# Fitting a minibinder to TspO, side chain by side chain

A tryptophan stands out on one helix of TspO, a membrane protein from Bacillales. Its broad ring lies in a mostly hydrophobic surface that runs from a proline-rich loop toward the charged residues near the N-terminus. An 89-residue minibinder was modelled against this surface. All structures and binding effects here came from computation, and none was measured.

Target sequence: MEIFKVNGTLNKKRLALGVLIPVVGGALVGYYSNKDTKAQYKKLKKPTFTPPPRVFPIAWTSLYSMMGLAQYRAYEKVDTSQIEATVITPYSIQLGLNFLWSFLFFKWNFRGVALLEIGMMMAAIGWSATQFYKLDRLAGTLMLPYLGWVGFASTLNYSIWKLNR

Starting binder: KEERYAIIKDVKEIEKKVNYILYKLLNKAIKKLKEVKEKIKDDDGDDEEEKEEELEEAIEEIWVVFFLNFFNNFYFKLILIVLEADLLN

Backbone model:
Amino acid sequence: MEIFKVNGTLNKKRLALGVLIPVVGGALVGYYSNKDTKAQYKKLKKPTFTPPPRVFPIAWTSLYSMMGLAQYRAYEKVDTSQIEATVITPYSIQLGLNFLWSFLFFKWNFRGVALLEIGMMMAAIGWSATQFYKLDRLAGTLMLPYLGWVGFASTLNYSIWKLNR
Amino acid sequence: KEERYAIIKDVKEIEKKVNYILYKLLNKAIKKLKEVKEKIKDDDGDDEEEKEEELEEAIEEIWVVFFLNFFNNFYFKLILIVLEADLLN
Repeated sequence: MEIFKVNGTLNKKRLALGVLIPVVGGALVGYYSNKDTKAQYKKLKKPTFTPPPRVFPIAWTSLYSMMGLAQYRAYEKVDTSQIEATVITPYSIQLGLNFLWSFLFFKWNFRGVALLEIGMMMAAIGWSATQFYKLDRLAGTLMLPYLGWVGFASTLNYSIWKLNR
Repeated sequence: KEERYAIIKDVKEIEKKVNYILYKLLNKAIKKLKEVKEKIKDDDGDDEEEKEEELEEAIEEIWVVFFLNFFNNFYFKLILIVLEADLLN
């Protein structure tokens, strides 16, 4: 498929690593951030638009796969002198904020802090998406559903925080 | 230009496959709900709590598919709008 090829070539190892890092990292974060929290989450007052719990791992896995592909494509197109500043640093900051949000919201129940943090995460995603878009139109575009989902997650965070103050 | 067109074609092909999977999942969820409803209708004996749980699970399956379909449509619409605008410019 052409979506996996950059300049007509495919580096299978880099593609696999690019996709596996956020997917496996997200799975581990999801597991440890939600461990022994199911009963507490069930008791929360939640808005009527809240998806069933099973939706979240499916959505995040698909988005982590897409962001992994985006990062792979950007990495394969960036000049070696600009790799850290334009690809690795923005991507790593936004992914770190993503993983931290899961603990703030689910594990530590700091949902007000999580709301501030998800705002910073959206800015970092936008930064990463902009850098990716300049390098490869598909790479930047693949980050947009992720930004949209995080925007939805921020409305859930706000509503749950407000309802359970 | 040809490369960008090929990418859009690939995305549309993936969208079609995912929509088919979601369609099959919806039909399966609806079928399960109908089967559970018939089971409850025919068996008014004990196990009232088990029947209620089974019904809740069947309803939740339908909600899962609806949410997945909504977000899937949003994701592909957003991607295709941007890529198609890029192709035309």

The binder's second helix lay along the site, with its F71 against that tryptophan, target W149. Its first helix met the target's N-terminus. Each mutant below changed binder residues and was compared with the current lead, initially the starting design.

## E61V/F67L/I79F

Binder E61 formed a salt bridge with target R54. F67 rested on target P51, P52 and V55, and I79 on target T141 and P145.

The predicted effect of these changes was much weaker binding, and the mutant was dropped. No reliable complex emerged to inspect. Losing a charge pair, removing a ring or crowding the surface at position 79 could each have contributed.

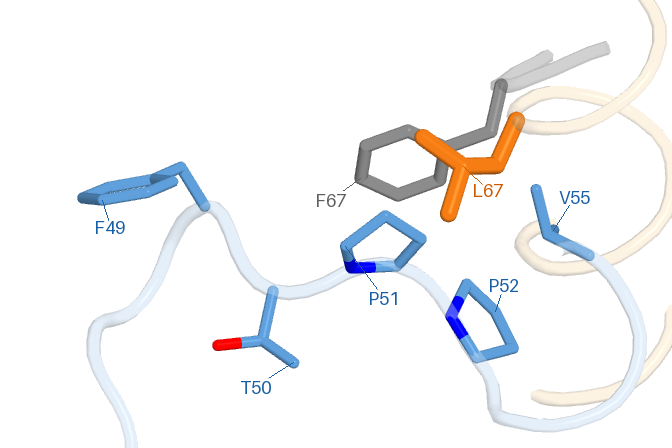
F67L laid onto the earlier design's pose near target P51, P52 and V55, with the old side chain gray, the new one orange and target residues blue. Only one of the repeated predictions is pictured each time, with dashes for its possible hydrogen bonds; the text goes by what most predictions agree on, which may be fewer bonds.

## A6G/F67Y

Binder A6, in the first helix, touched target E2, while F67 sat beside the target's proline-rich loop.

Introducing A6G/F67Y was predicted to raise binding, and this became the current lead. G6 only grazed E2. Y67 kept the contacts with target P51, P52 and V55 and added a hydrogen bond to the backbone of target F49. Loops often leave backbone groups free for a hydroxyl to reach, so tyrosine was the plausible source of the gain, though it was not tested separately.

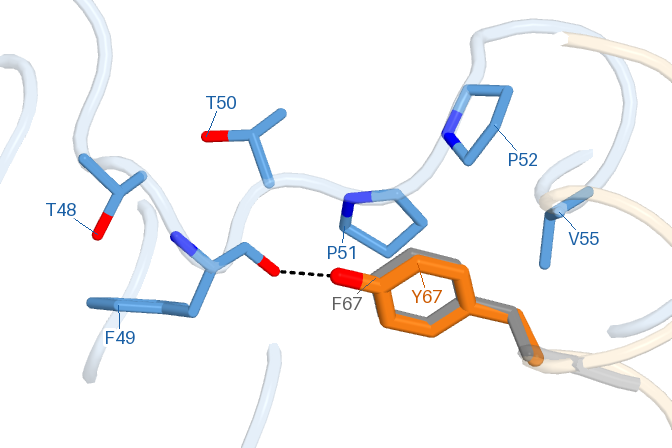
F67Y beside target F49, P51, P52 and V55.

## D10E/Y67F/Y75V

Binder D10 touched target M1 and I3 and hydrogen-bonded to the backbone of E2 and I3. Y67 held the loop, and Y75 lay against target L63 and P145.

In the prediction, this mutant bound far less tightly than the lead, which stayed. It had no dependable pose. A longer acid, a missing hydroxyl and a much smaller side chain could have disturbed separate parts of the interface at once.

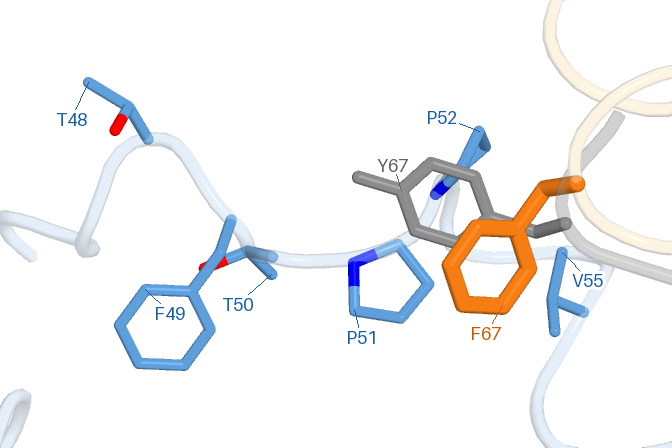
Y67F beside target F49, P51, P52 and V55.

## W63M/V64T/L78I

Binder W63 only brushed target P52. V64 touched target P52 and V55, and L78 touched target L144 and P145.

Here predicted binding improved, and all three changes were carried forward. M63 remained marginal, T64 kept only V55, and I78 kept only L144, while binder L68 gained contact with target V55. The helix may have settled slightly differently, but the contacts did not clearly explain the gain.

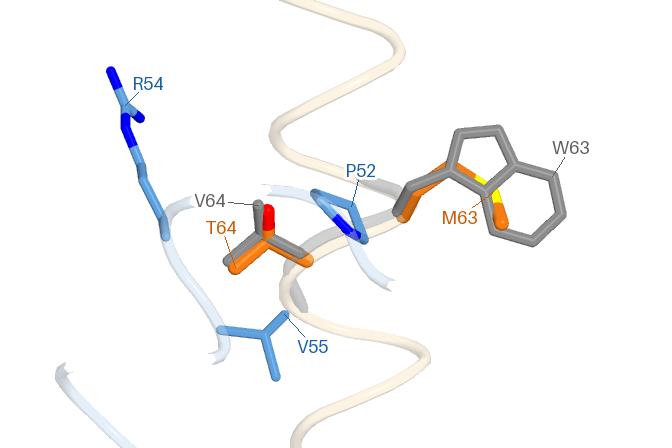
V64T and W63M near target P52, R54 and V55.

## E13H/Y67F/F71M

Binder E13 had no lasting contact with the target. Y67 bonded to the loop backbone, and F71 lay against target V55, W149 and F152.

With these changes, the binder was expected to bind less tightly, so the lead was kept. H13 scarcely reached target M1. F67 lost the hydrogen bond and P52 but reached W149 and F152, while M71 touched target A59 and W149. Binder T64 regained P52. The rearrangement probably did not repay the loss of the hydroxyl and of the ring at 71.

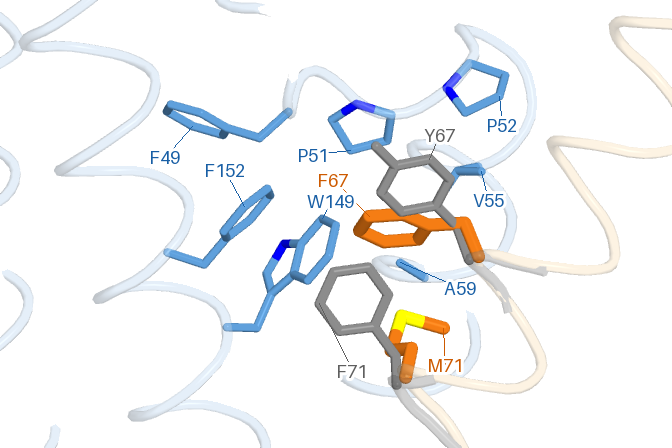
Y67F and F71M among target F49, P51, V55, A59, W149 and F152.

## I7Y

Binder I7, in the first helix, rested against target E2 and L138.

The predicted effect of I7Y was neither stronger nor weaker binding, and it was not adopted. Tyrosine kept those neighbours, reached target I3 and R73, and hydrogen-bonded to R73. A bond to an exposed arginine competes with water, which may be why the added contacts brought no clear benefit.

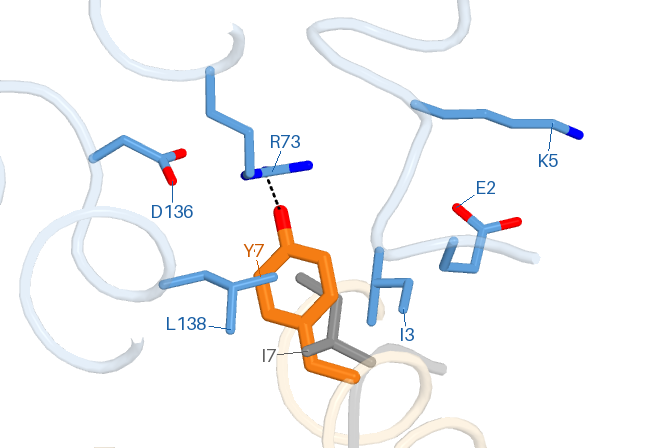
I7Y near target E2, I3, R73 and L138.

## Y75E/I79L

Binder Y75 touched target L63 and P145. One helical turn along, I79 touched target T141 and P145.

Introducing the pair was predicted to leave binding about where it was, and the lead did not change. E75 gave up L63, kept P145 and hydrogen-bonded to target S62. L79 extended its reach to target M66 and L142, and binder I78 picked up P145. These gains may have offset the cost of putting an acid on a greasy surface.

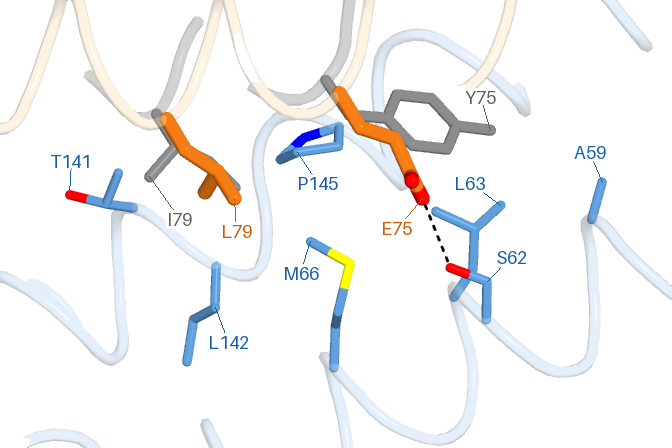
I79L and Y75E near target S62, L63, M66, T141, L142 and P145.

## L83I

Binder L83, near the end of the second helix, sat against target L138 and T141.

Taken alone, L83I was predicted to bind less tightly than the lead and was set aside. I83 kept L138 but lost T141. Isoleucine has the same atoms as leucine but branches closer to the backbone, and that shape apparently fitted this spot less well.

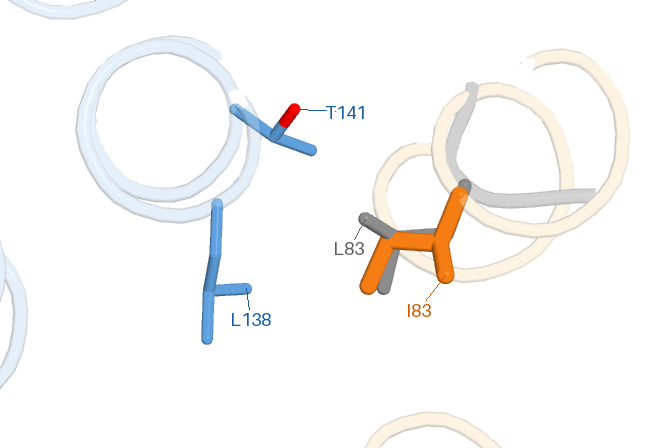
L83I beside target L138 and T141.

## Y75F

This change removed only the hydroxyl from binder Y75, whose side chain lay on target L63 and P145.

Computed binding improved, making this mutant the current lead. F75 kept both neighbours and also reached target W149. Tyrosine had shown no hydrogen bond to the target here, so dropping its hydroxyl probably let the ring settle among hydrophobic residues without burying an unpartnered polar group.

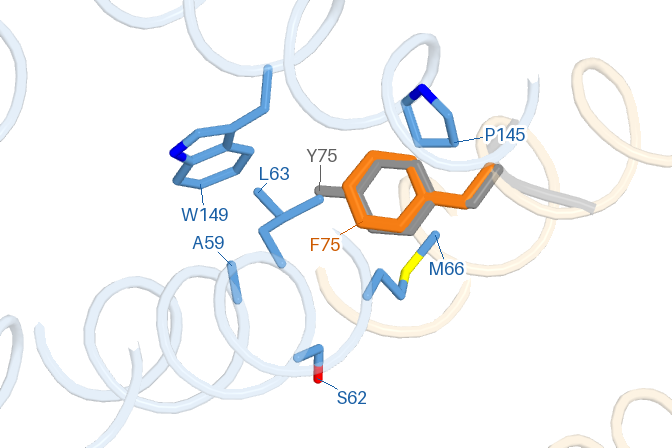
Y75F among target L63, P145 and W149.

## I14P/Y67L/F71H

Binder I14 touched target M1. Y67 gripped the loop, and F71 met target V55, W149 and F152.

With this combination, the binder was expected to bind far less tightly, and the lead stood. No credible pose was found. Proline tends to break helices, leucine cannot supply tyrosine's hydrogen bond, and histidine is more polar than phenylalanine. Their individual costs could not be separated.

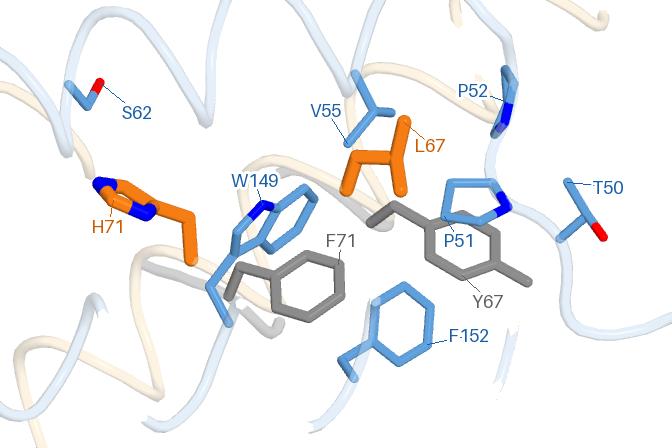
Y67L and F71H laid onto the earlier design's pose near target P51, P52, V55, W149 and F152.

## I7Y, alongside F75

I7Y was tried again, now in the lead containing F75. Binder I7 still touched target E2 and L138.

The modelled effect was little change in binding, so isoleucine stayed. Y7 again added target I3 and R73, including the hydrogen bond, with no evident payoff.

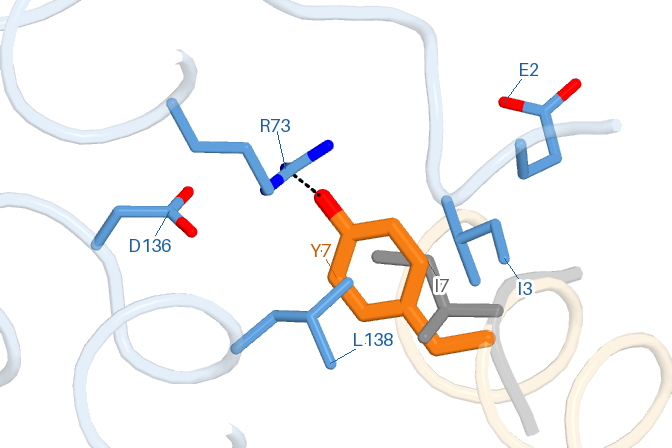
I7Y beside target E2, I3, R73 and L138.

## I7Y/L68K/F75W

Binder I7 touched target E2 and L138, L68 covered target V55 and I58, and F75 met target L63, P145 and W149.

Introducing these changes was predicted to lower binding sharply, and the mutant was discarded. It gave no trustworthy complex. Since I7Y alone had been neutral, suspicion fell on lysine's charge against hydrophobic residues, tryptophan's bulk at 75, or both.

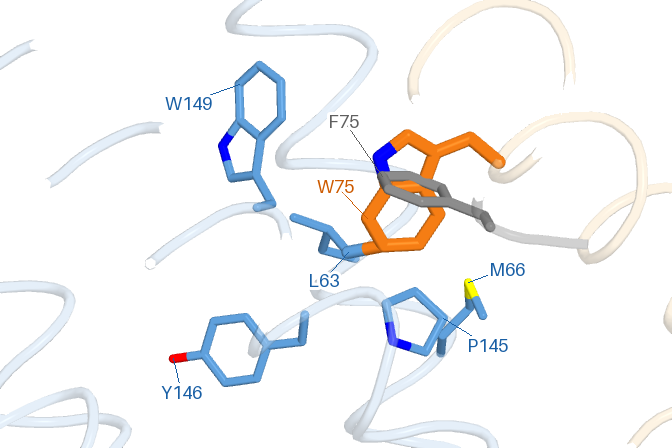
F75W near target L63, M66, P145, Y146 and W149.

## Y67F/L68A/F74M

Binder Y67 bonded to the backbone of target F49, L68 lay on target V55 and I58, and F74 lay over target G148.

This mutant was modelled as binding less tightly than the lead and was not kept. F67 retained target P51, P52 and V55 but lost the hydrogen bond. Neither A68 nor M74 held a steady contact. Alanine was probably too short, and methionine may have covered the flat surface at the glycine less well than a ring.

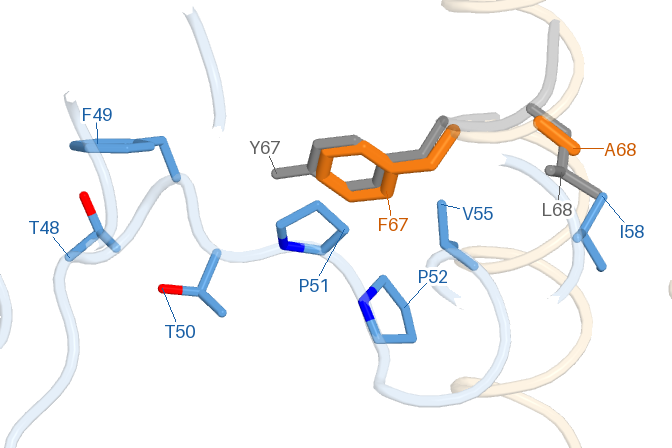
Y67F and L68A near target F49, P51, P52, V55 and I58.

## I7Y/E61D

Binder I7 sat against target E2 and L138. In the current lead, E61 no longer touched the target consistently.

Predicted binding held about level, and the lead remained. Y7 bonded to target R73 as before, and D61 formed a salt bridge with target R54. Both interactions were probably too exposed to water to add much.

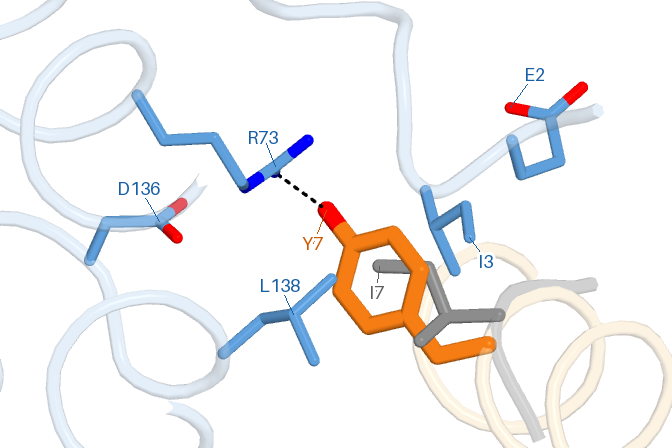
I7Y next to target E2, I3, R73 and L138.

## I7V

This change shortened binder I7, the neighbour of target E2 and L138, by one carbon.

With I7V, the binder was expected to bind about as tightly, and the lead was retained. V7 kept both contacts, suggesting that this position was fairly indifferent to size.

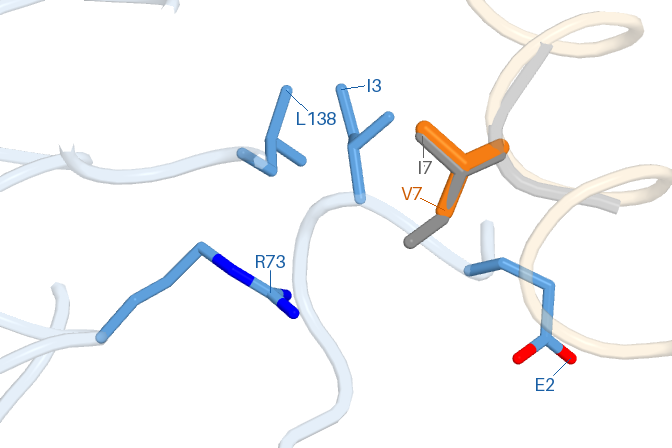
I7V near target E2, I3, R73 and L138.

## What TspO wants from a binder

The best design carried A6G/W63M/V64T/F67Y/Y75F/L78I. It had a confidently modelled interface and was predicted to bind far better than the start.

Final binder: KEERYGIIKDVKEIEKKVNYILYKLLNKAIKKLKEVKEKIKDDDGDDEEEKEEELEEAIEEIMTVFYLNFFNNFFFKIILIVLEADLLN

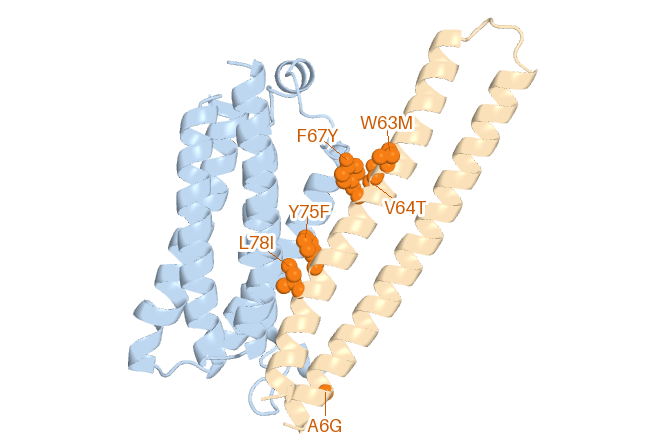
The final complex, with the target pale blue, the binder pale orange and side chains that differ from the start as orange spheres.

The predictions favored an aromatic centre on the binder's second helix: tyrosine at 67 to lie on the target's prolines and bond to the F49 backbone, and phenylalanines at 71 and 75 against target W149. Every mutant that replaced Y67 or F71 fared worse, although each also carried other changes. Phenylalanine's predicted advantage over tyrosine at 75 came from a single change.

Around that centre, the favored design used hydrophobic side chains: binder L68 on target V55 and I58, F74 over target G148, and I78, I79, V82 and L83 along the target helix from L138 to P145. At 83, leucine was preferred to isoleucine. Polar contacts persisted at the edges, from binder D10 to the target's N-terminal backbone and from binder D86 to target R137.

Binder position 7 accepted valine, isoleucine or tyrosine, and extra bonds to target R54 and R73 brought no clear predicted gain. The combinations to avoid, by these predictions, were those that stripped the central rings, shrank or charged position 68, enlarged 75 to tryptophan, or put proline in the first helix.